A two-helix minibinder against a flagellar basal-body/hook protein domain

A phenylalanine, flanked by small alanines and threonines, stood out on the helical surface of the target, a flagellar basal-body/hook protein C-terminal domain-containing protein from Alphaproteobacteria. The binder was a 70-residue chain of two helices. All structures and binding outcomes described here came from a predictive model, and none was measured.

Target sequence: MAIDGLSNGLSGALAATNRFAVSANNTANVLSQGIDPQDQEAARNDPTGQTEVPGFQPLQAVDQNLADGGVRSTTRPIEPSSIPFLQGAGEEIGFQPNVDLAGEAVQQITSQRQFEANLRTVQTGLQLSRSLLDINS

Starting binder: MAKSKEELKAEVDEAIEEILEFLQDFSALLRDPPENDAVSREIREEQIEAIKEFFASSVADLKEIREELQ

Modelled complex:
């Protein structure tokens, strides 16, 4: 009961930091060049695999439960990766990253709260473990 | 069976190392912002400061737990 909770709290805290970092990176790049879908298609169709796709790829954090009871945080692309817009005198199509600033702000707040909650679990588990360790004769 | 004190220390040390690695990778990514307007630079600088503040606080909290495991 007690020991698995401590390890789970640590892994949850790490997952929260990844969620925060991913959201901060998306927000930092909201005004960067977005990916052109035609460039993505060209890279997908390049058999050499050497075509790079210009533009910022926004990511979202995905938490995965591990068999040992922990959590691993990974990322996956946000799709669509960009939103088209007309620029100039309406004669050119540009692309901006698909970043929802309000959603990213909420994600940063909830990630901080998630970290704090997991850390409190670790602290509580440590207090219980300290009591059990001190009984050792 | 309770975890040994050494196992708990190792888990906390690993968590601290991962957070510092995230901070180093994230700082390197944002250190060379695009040569855009001043607004883009300001947004990136704001996010760099936000991540530094949160991760530094996170590491400090974990180090405090590490000292309690003495």
């Amino acid at each position: 009961m007690a020991i698995d909770g401590l390890s789970n709290g640590l892994s949850g805290a790490l997952a929260a930091t990844n969620r925060f970092a991913v959201s901060a990176n998306n927000t930092a790049n909201v005004l960067s060049q977005g990916i052109d879908p035609q460039d993505q298609e060209a890279a997908r169709n390049d058999p050499t695999g050497q075509t790079e796709v210009p533009g910022f790829q926004p990511l979202q954090a995905v938490d995965q439960n591990l068999a040992d009871g922990g959590v691993r945080s990974t990322t996956r692309p946000i799709e669509p990766s960009s939103i088209p817009f007309l620029q100039g005198a309406g004669e050119e199509i540009g692309f901006q990253p698909n970043v929802d600033l309000a959603g990213e702000a909420v994600q940063q707040i909830t990630s901080q709260r998630q970290f704090e909650a997991n850390l409190r679990t670790v602290q509580t588990g440590l207090q219980l473990s300290r009591s059990l360790l001190d009984i050792n004769s | 069976m309770a975890k040994s004190k050494e196992e708990l220390k190792a888990e906390v040390d690993e968590a601290i190392e991962e957070i510092l690695e995230f901070l180093q990778d994230f700082s390197a990514l944002l250190r060379d912002p695009p040569e855009n307007d001043a607004v883009s630079r300001e947004i990136r600088e704001e996010q760099i400061e936000a991540i530094k503040e949160f991760f530094a606080s996170s590491v400090a909290d974990l180090k405090e737990i590490r000292e309690e495991l003495q």

That phenylalanine was the target's Phe20. Each round altered the best binder so far, the incumbent, and was judged against it.

The first round changed valine 12 to threonine, which, from what the model said, likely diminished binding. Both residues only grazed target Leu10 from the binder's first helix, and binder Ile19 lost its contact with target Leu14. Threonine swaps a methyl group for a hydroxyl, probably a poor trade beside a leucine.

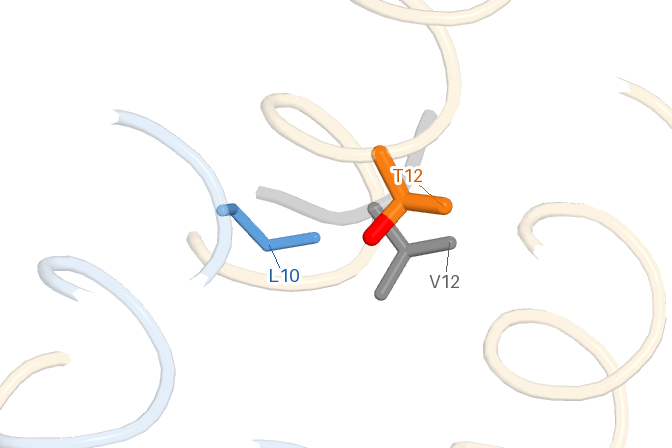
Valine 12 to threonine near target Leu10, with the old side chain gray, the new one orange and target residues blue. In every panel, a dashed line is a polar contact in that particular model; the discussion ignores those that don't recur across predictions.

Glutamate 11 to aspartate, with leucine 29 to methionine, was predicted to be neutral for binding. The shorter acid gave up a hydrogen bond to target Ser7, while methionine, like leucine, only skimmed the target around Asn25. The incumbent stayed.

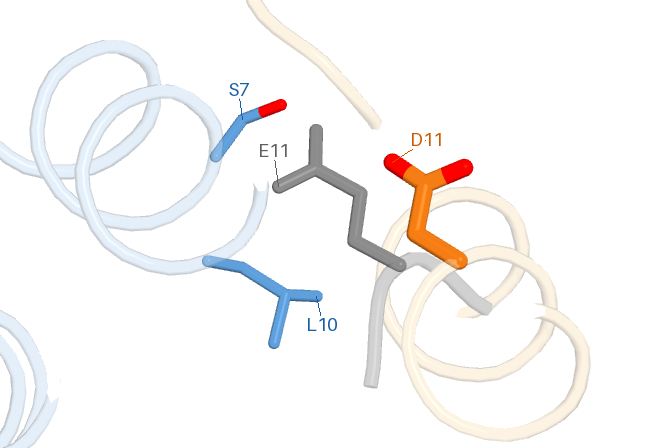
Glutamate 11 to aspartate, with target Ser7 and Leu10.

Between the incumbent and the serine 58 to alanine variant, the better predicted binder was the variant. Both residues lay against target Phe115 from the second helix. Alanine favors helices and brings no hydroxyl to an aromatic face, either of which may have helped. The substitution was carried forward.

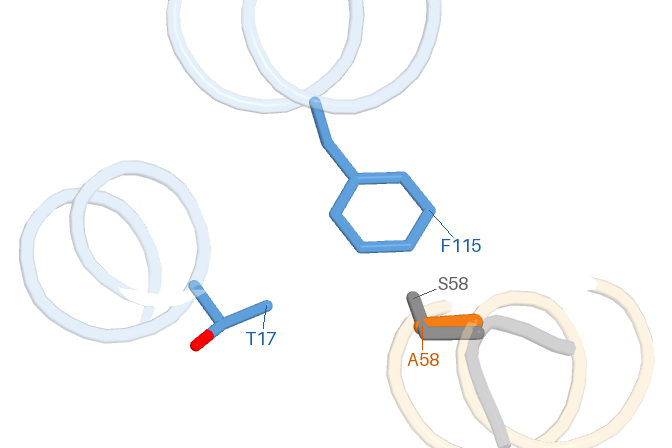
Serine 58 to alanine, with target Thr17 and Phe115.

Isoleucine 51 was next changed to histidine, and predicted binding declined. In the second helix, isoleucine had covered target Phe20, Ala21 and Ala24; histidine lost Ala21. A flat, polar ring seemed ill suited to this nonpolar patch.

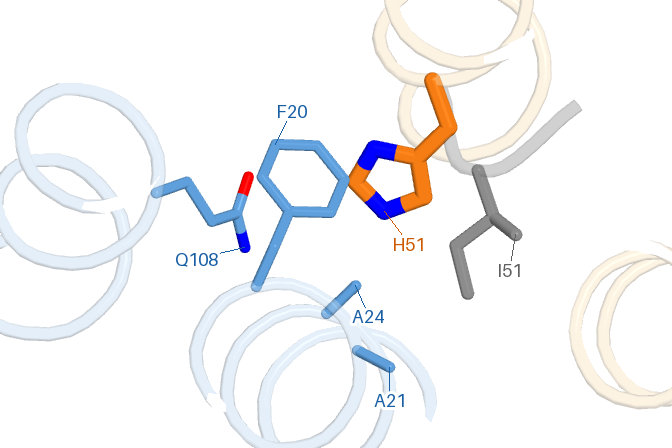
Isoleucine 51 to histidine, with target Phe20, Ala21, Ala24 and Gln108.

According to the model, arginine 44 to leucine likely had no effect on binding. Arginine had rested on target Ala28, whereas leucine met Thr27, Val30 and Leu31. One set of contacts apparently compensated for the other, and arginine was retained.

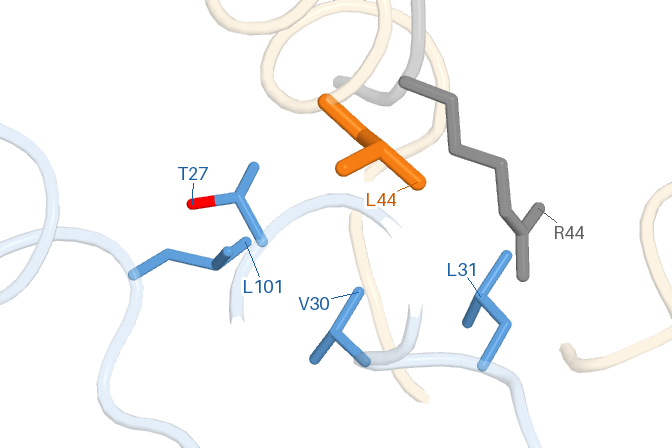
Arginine 44 to leucine, with the old binder laid onto the new pose beside target Thr27, Val30, Leu31 and Leu101.

Lysine 5 to arginine was computed to be neutral. Lysine, early in the first helix, had no lasting contact with the target, and arginine kept the charge while merely brushing target Leu133. It was not adopted.

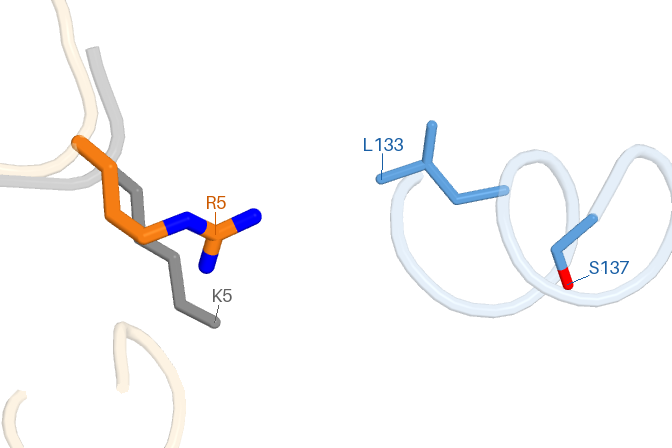
Lysine 5 to arginine, with target Leu133 and Ser137.

Of the incumbent and the phenylalanine 22 to isoleucine variant, the model preferred the variant. The ring had pressed on target Ala21 from the first helix, while isoleucine only lightly touched Thr17, Asn18 and Ala21. These looser contacts did not explain the gain, though binder Ile43 now reached target Val30, so a smaller residue may have let the helices settle better. This became the incumbent.

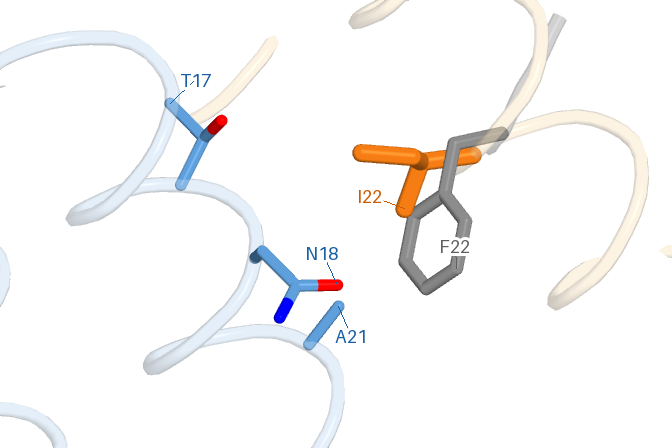
Phenylalanine 22 to isoleucine, with target Thr17, Asn18 and Ala21.

Leucine 8 to arginine was combined with glutamate 68 to methionine, and predicted binding fell steeply. Leucine had lain against target Ile3 and Leu6, but arginine scarcely reached Ile3. Methionine replaced a backbone hydrogen bond to target Arg130 with contacts to Leu133 and Asp134. The binder shifted on the target, and this round alone could not apportion the loss.

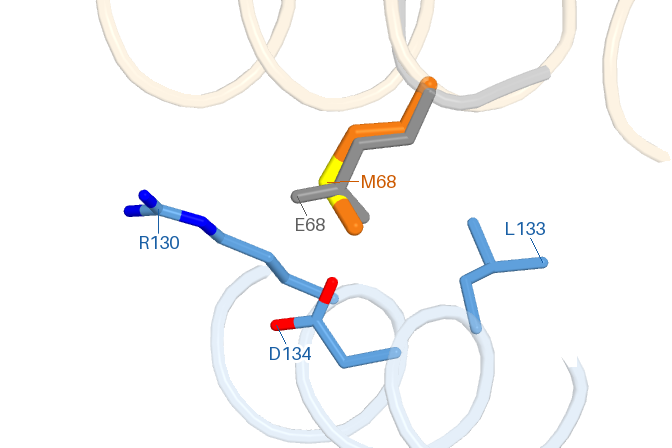
Glutamate 68 to methionine, with the old binder laid onto the new pose beside target Arg130, Leu133 and Asp134.

Isoleucine 51 to histidine, repeated on the newer incumbent, likely diminished binding greatly, by the model's account. Histidine again held target Phe20 without Ala21, this time picking up Ala24, and binder Ile43 came away from target Thr27 and Val30. The poor fit seemed to spread along the second helix.

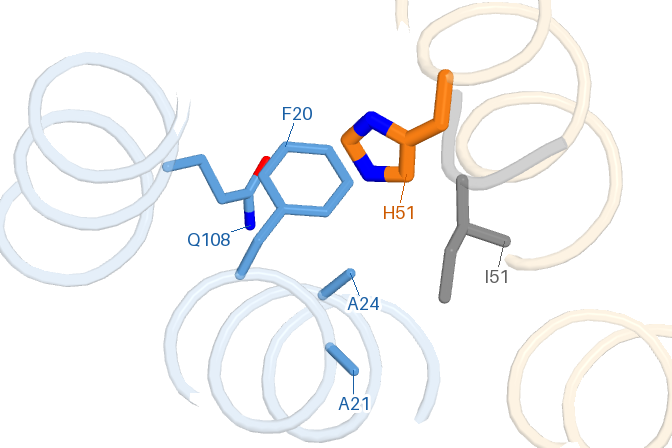
Isoleucine 51 to histidine, with target Phe20, Ala21, Ala24 and Gln108.

Glutamine 47 to methionine was unfavorable for predicted binding. Methionine kept the contacts with target Thr27 and Ala28 and added Ala24, but could not reproduce glutamine's hydrogen bond to target Gln108. Extra nonpolar contact apparently did not repay that loss in the middle of the second helix.

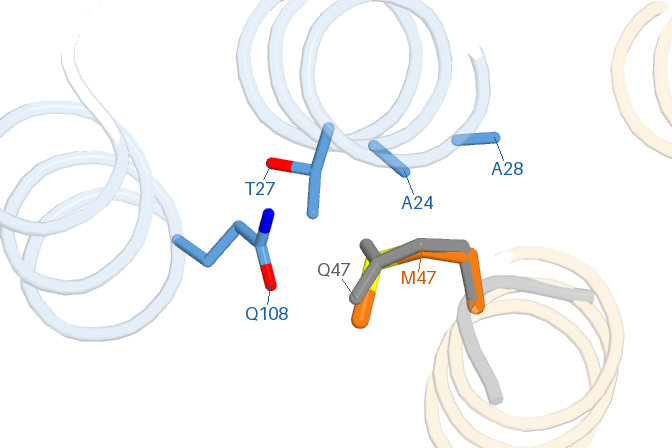
Glutamine 47 to methionine, with target Ala24, Thr27, Ala28 and Gln108.

Between the incumbent and a variant with glutamate 68 to methionine alone, the model favored neither. The backbone hydrogen bond to target Arg130 gave way to packing against Gln123, Leu126 and Gln127. Glutamate stayed, but this tolerance near the binder's end suggested that the earlier paired loss came mainly from putting a charge at position 8.

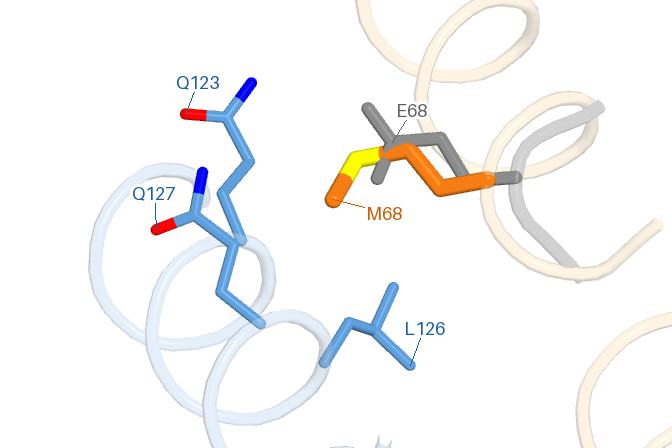
Glutamate 68 to methionine, with target Gln123, Leu126 and Gln127.

Alanine 15 was changed to valine, with no change in predicted binding. Valine sat more firmly on target Leu14, but Ile19, a turn along the first helix, lost that same leucine. The contact seemed simply to change hands, and alanine remained.

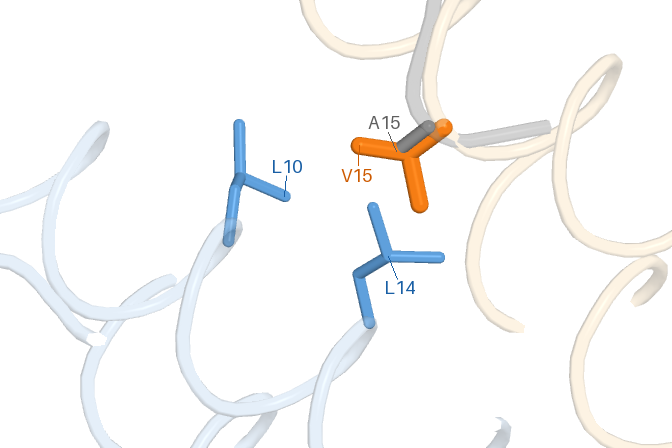
Alanine 15 to valine, with target Leu10 and Leu14.

From what the model said, arginine 44 to histidine with glutamine 47 to histidine likely weakened binding severely. His44 still met target Ala28, and His47 kept Thr27 and the hydrogen bond to Gln108 while losing Ala28. Nearby, binder Val39 and Ile43 lost target Leu31 and Thr27, respectively. The rings may have disturbed the local fit, though neither could be singled out.

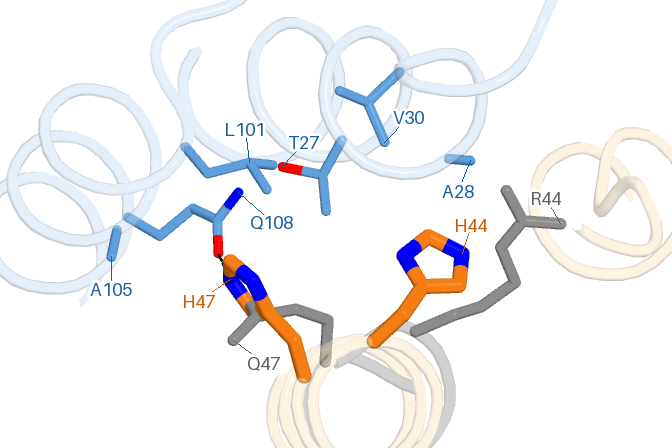
Arginine 44 and glutamine 47 to histidine, with the old binder laid onto the new pose beside target Thr27, Ala28, Val30, Leu101, Ala105 and Gln108.

Glutamate 35 to proline with isoleucine 51 to phenylalanine was predicted to be strongly unfavorable. Proline, in the loop between the helices, gave up faint contacts around target Ser32. Phenylalanine kept target Phe20 and Ala21, yet binder Val39 lost target Leu31, and Ile43 lost Thr27 and Val30. A stiffened loop or an oversized ring could each have lifted this stretch.

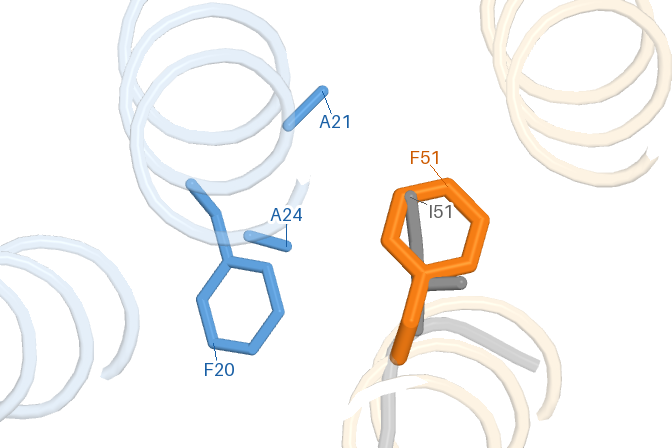
Isoleucine 51 to phenylalanine, with target Phe20, Ala21 and Ala24.

Of the incumbent and a variant pairing valine 12 to phenylalanine with phenylalanine 55 to lysine, neither was the better predicted binder. Phe12 preserved the contact with target Leu10, while Lys55 left target Thr17, which binder Ile22 took up. The effects may have been small or may have cancelled, and neither substitution was kept.

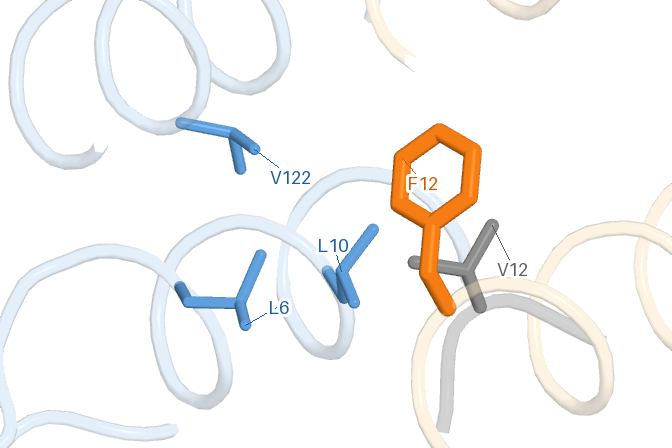
Valine 12 to phenylalanine, with target Leu6, Leu10 and Val122.

Leucine 29 was changed to asparagine and isoleucine 65 to valine, and predicted binding improved. Binder Asn29 lost leucine's glancing contact with target Asn25. Val65, late in the second helix, kept target Val122 but released Leu119 and Gln123. The contacts offered no explanation for the gain, and both substitutions were carried forward without separate credit.

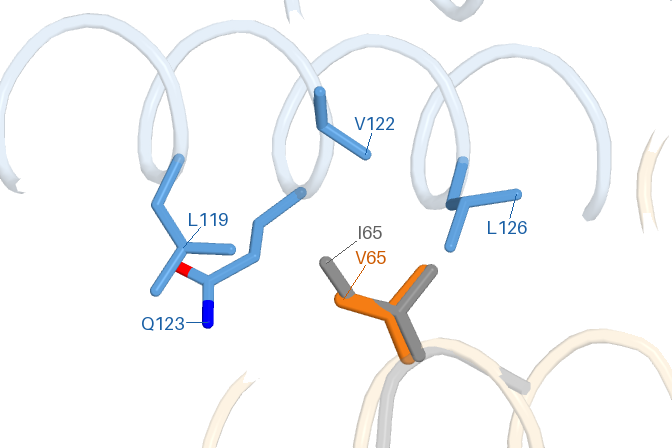
Isoleucine 65 to valine, with target Leu119, Val122, Gln123 and Leu126.

By the model's account, phenylalanine 54 to isoleucine with phenylalanine 55 to serine likely diminished binding sharply. Phe54 had spanned target Thr17, Phe20, Gln112 and Phe115, whereas isoleucine reached only Phe20 and Gln112. Serine lost Phe55's contact with target Thr17. Since lysine at 55 had been tolerated in another pair, losing the ring at 54 was the likelier cause, though it was never tested alone.

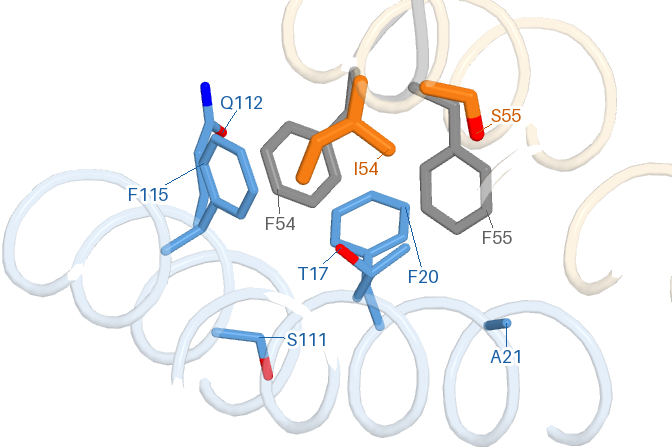
Phenylalanine 54 to isoleucine and phenylalanine 55 to serine, with target Thr17, Phe20, Ala21, Ser111, Gln112 and Phe115.

The best design carried phenylalanine 22 to isoleucine, leucine 29 to asparagine, serine 58 to alanine and isoleucine 65 to valine. It was predicted to bind far better than the starting binder, with a confidently modelled interface.

Final binder: MAKSKEELKAEVDEAIEEILEILQDFSANLRDPPENDAVSREIREEQIEAIKEFFASAVADLKEVREELQ

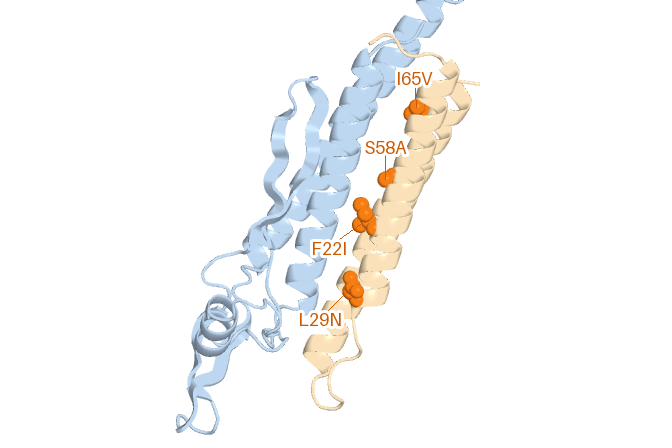
The final complex, with the target pale blue, the binder pale orange and side chains that differ from the start as orange spheres.

The predictions favored an interface centered on the binder's second helix: glutamine at 47 to bond with target Gln108, isoleucine at 51 over Phe20 and Ala21, probably an aromatic ring at 54 to bridge Phe20 and Phe115, and alanine at 58 against Phe115. Nonpolar residues at binder positions 8 and 12 appeared to suit target Leu6 and Leu10, and binder Ile43 lost contacts around target Thr27 to Leu31 in every steep decline.

The model also favored trimming over added bulk, with isoleucine at binder position 22 and, as a pair, asparagine at 29 and valine at 65. Positions 5, 15, 44 and 68 each tolerated a substitution. The predictions counselled against histidine at 51, methionine at 47, threonine at 12 and, less certainly, a charge at 8 or the loss of the ring at 54.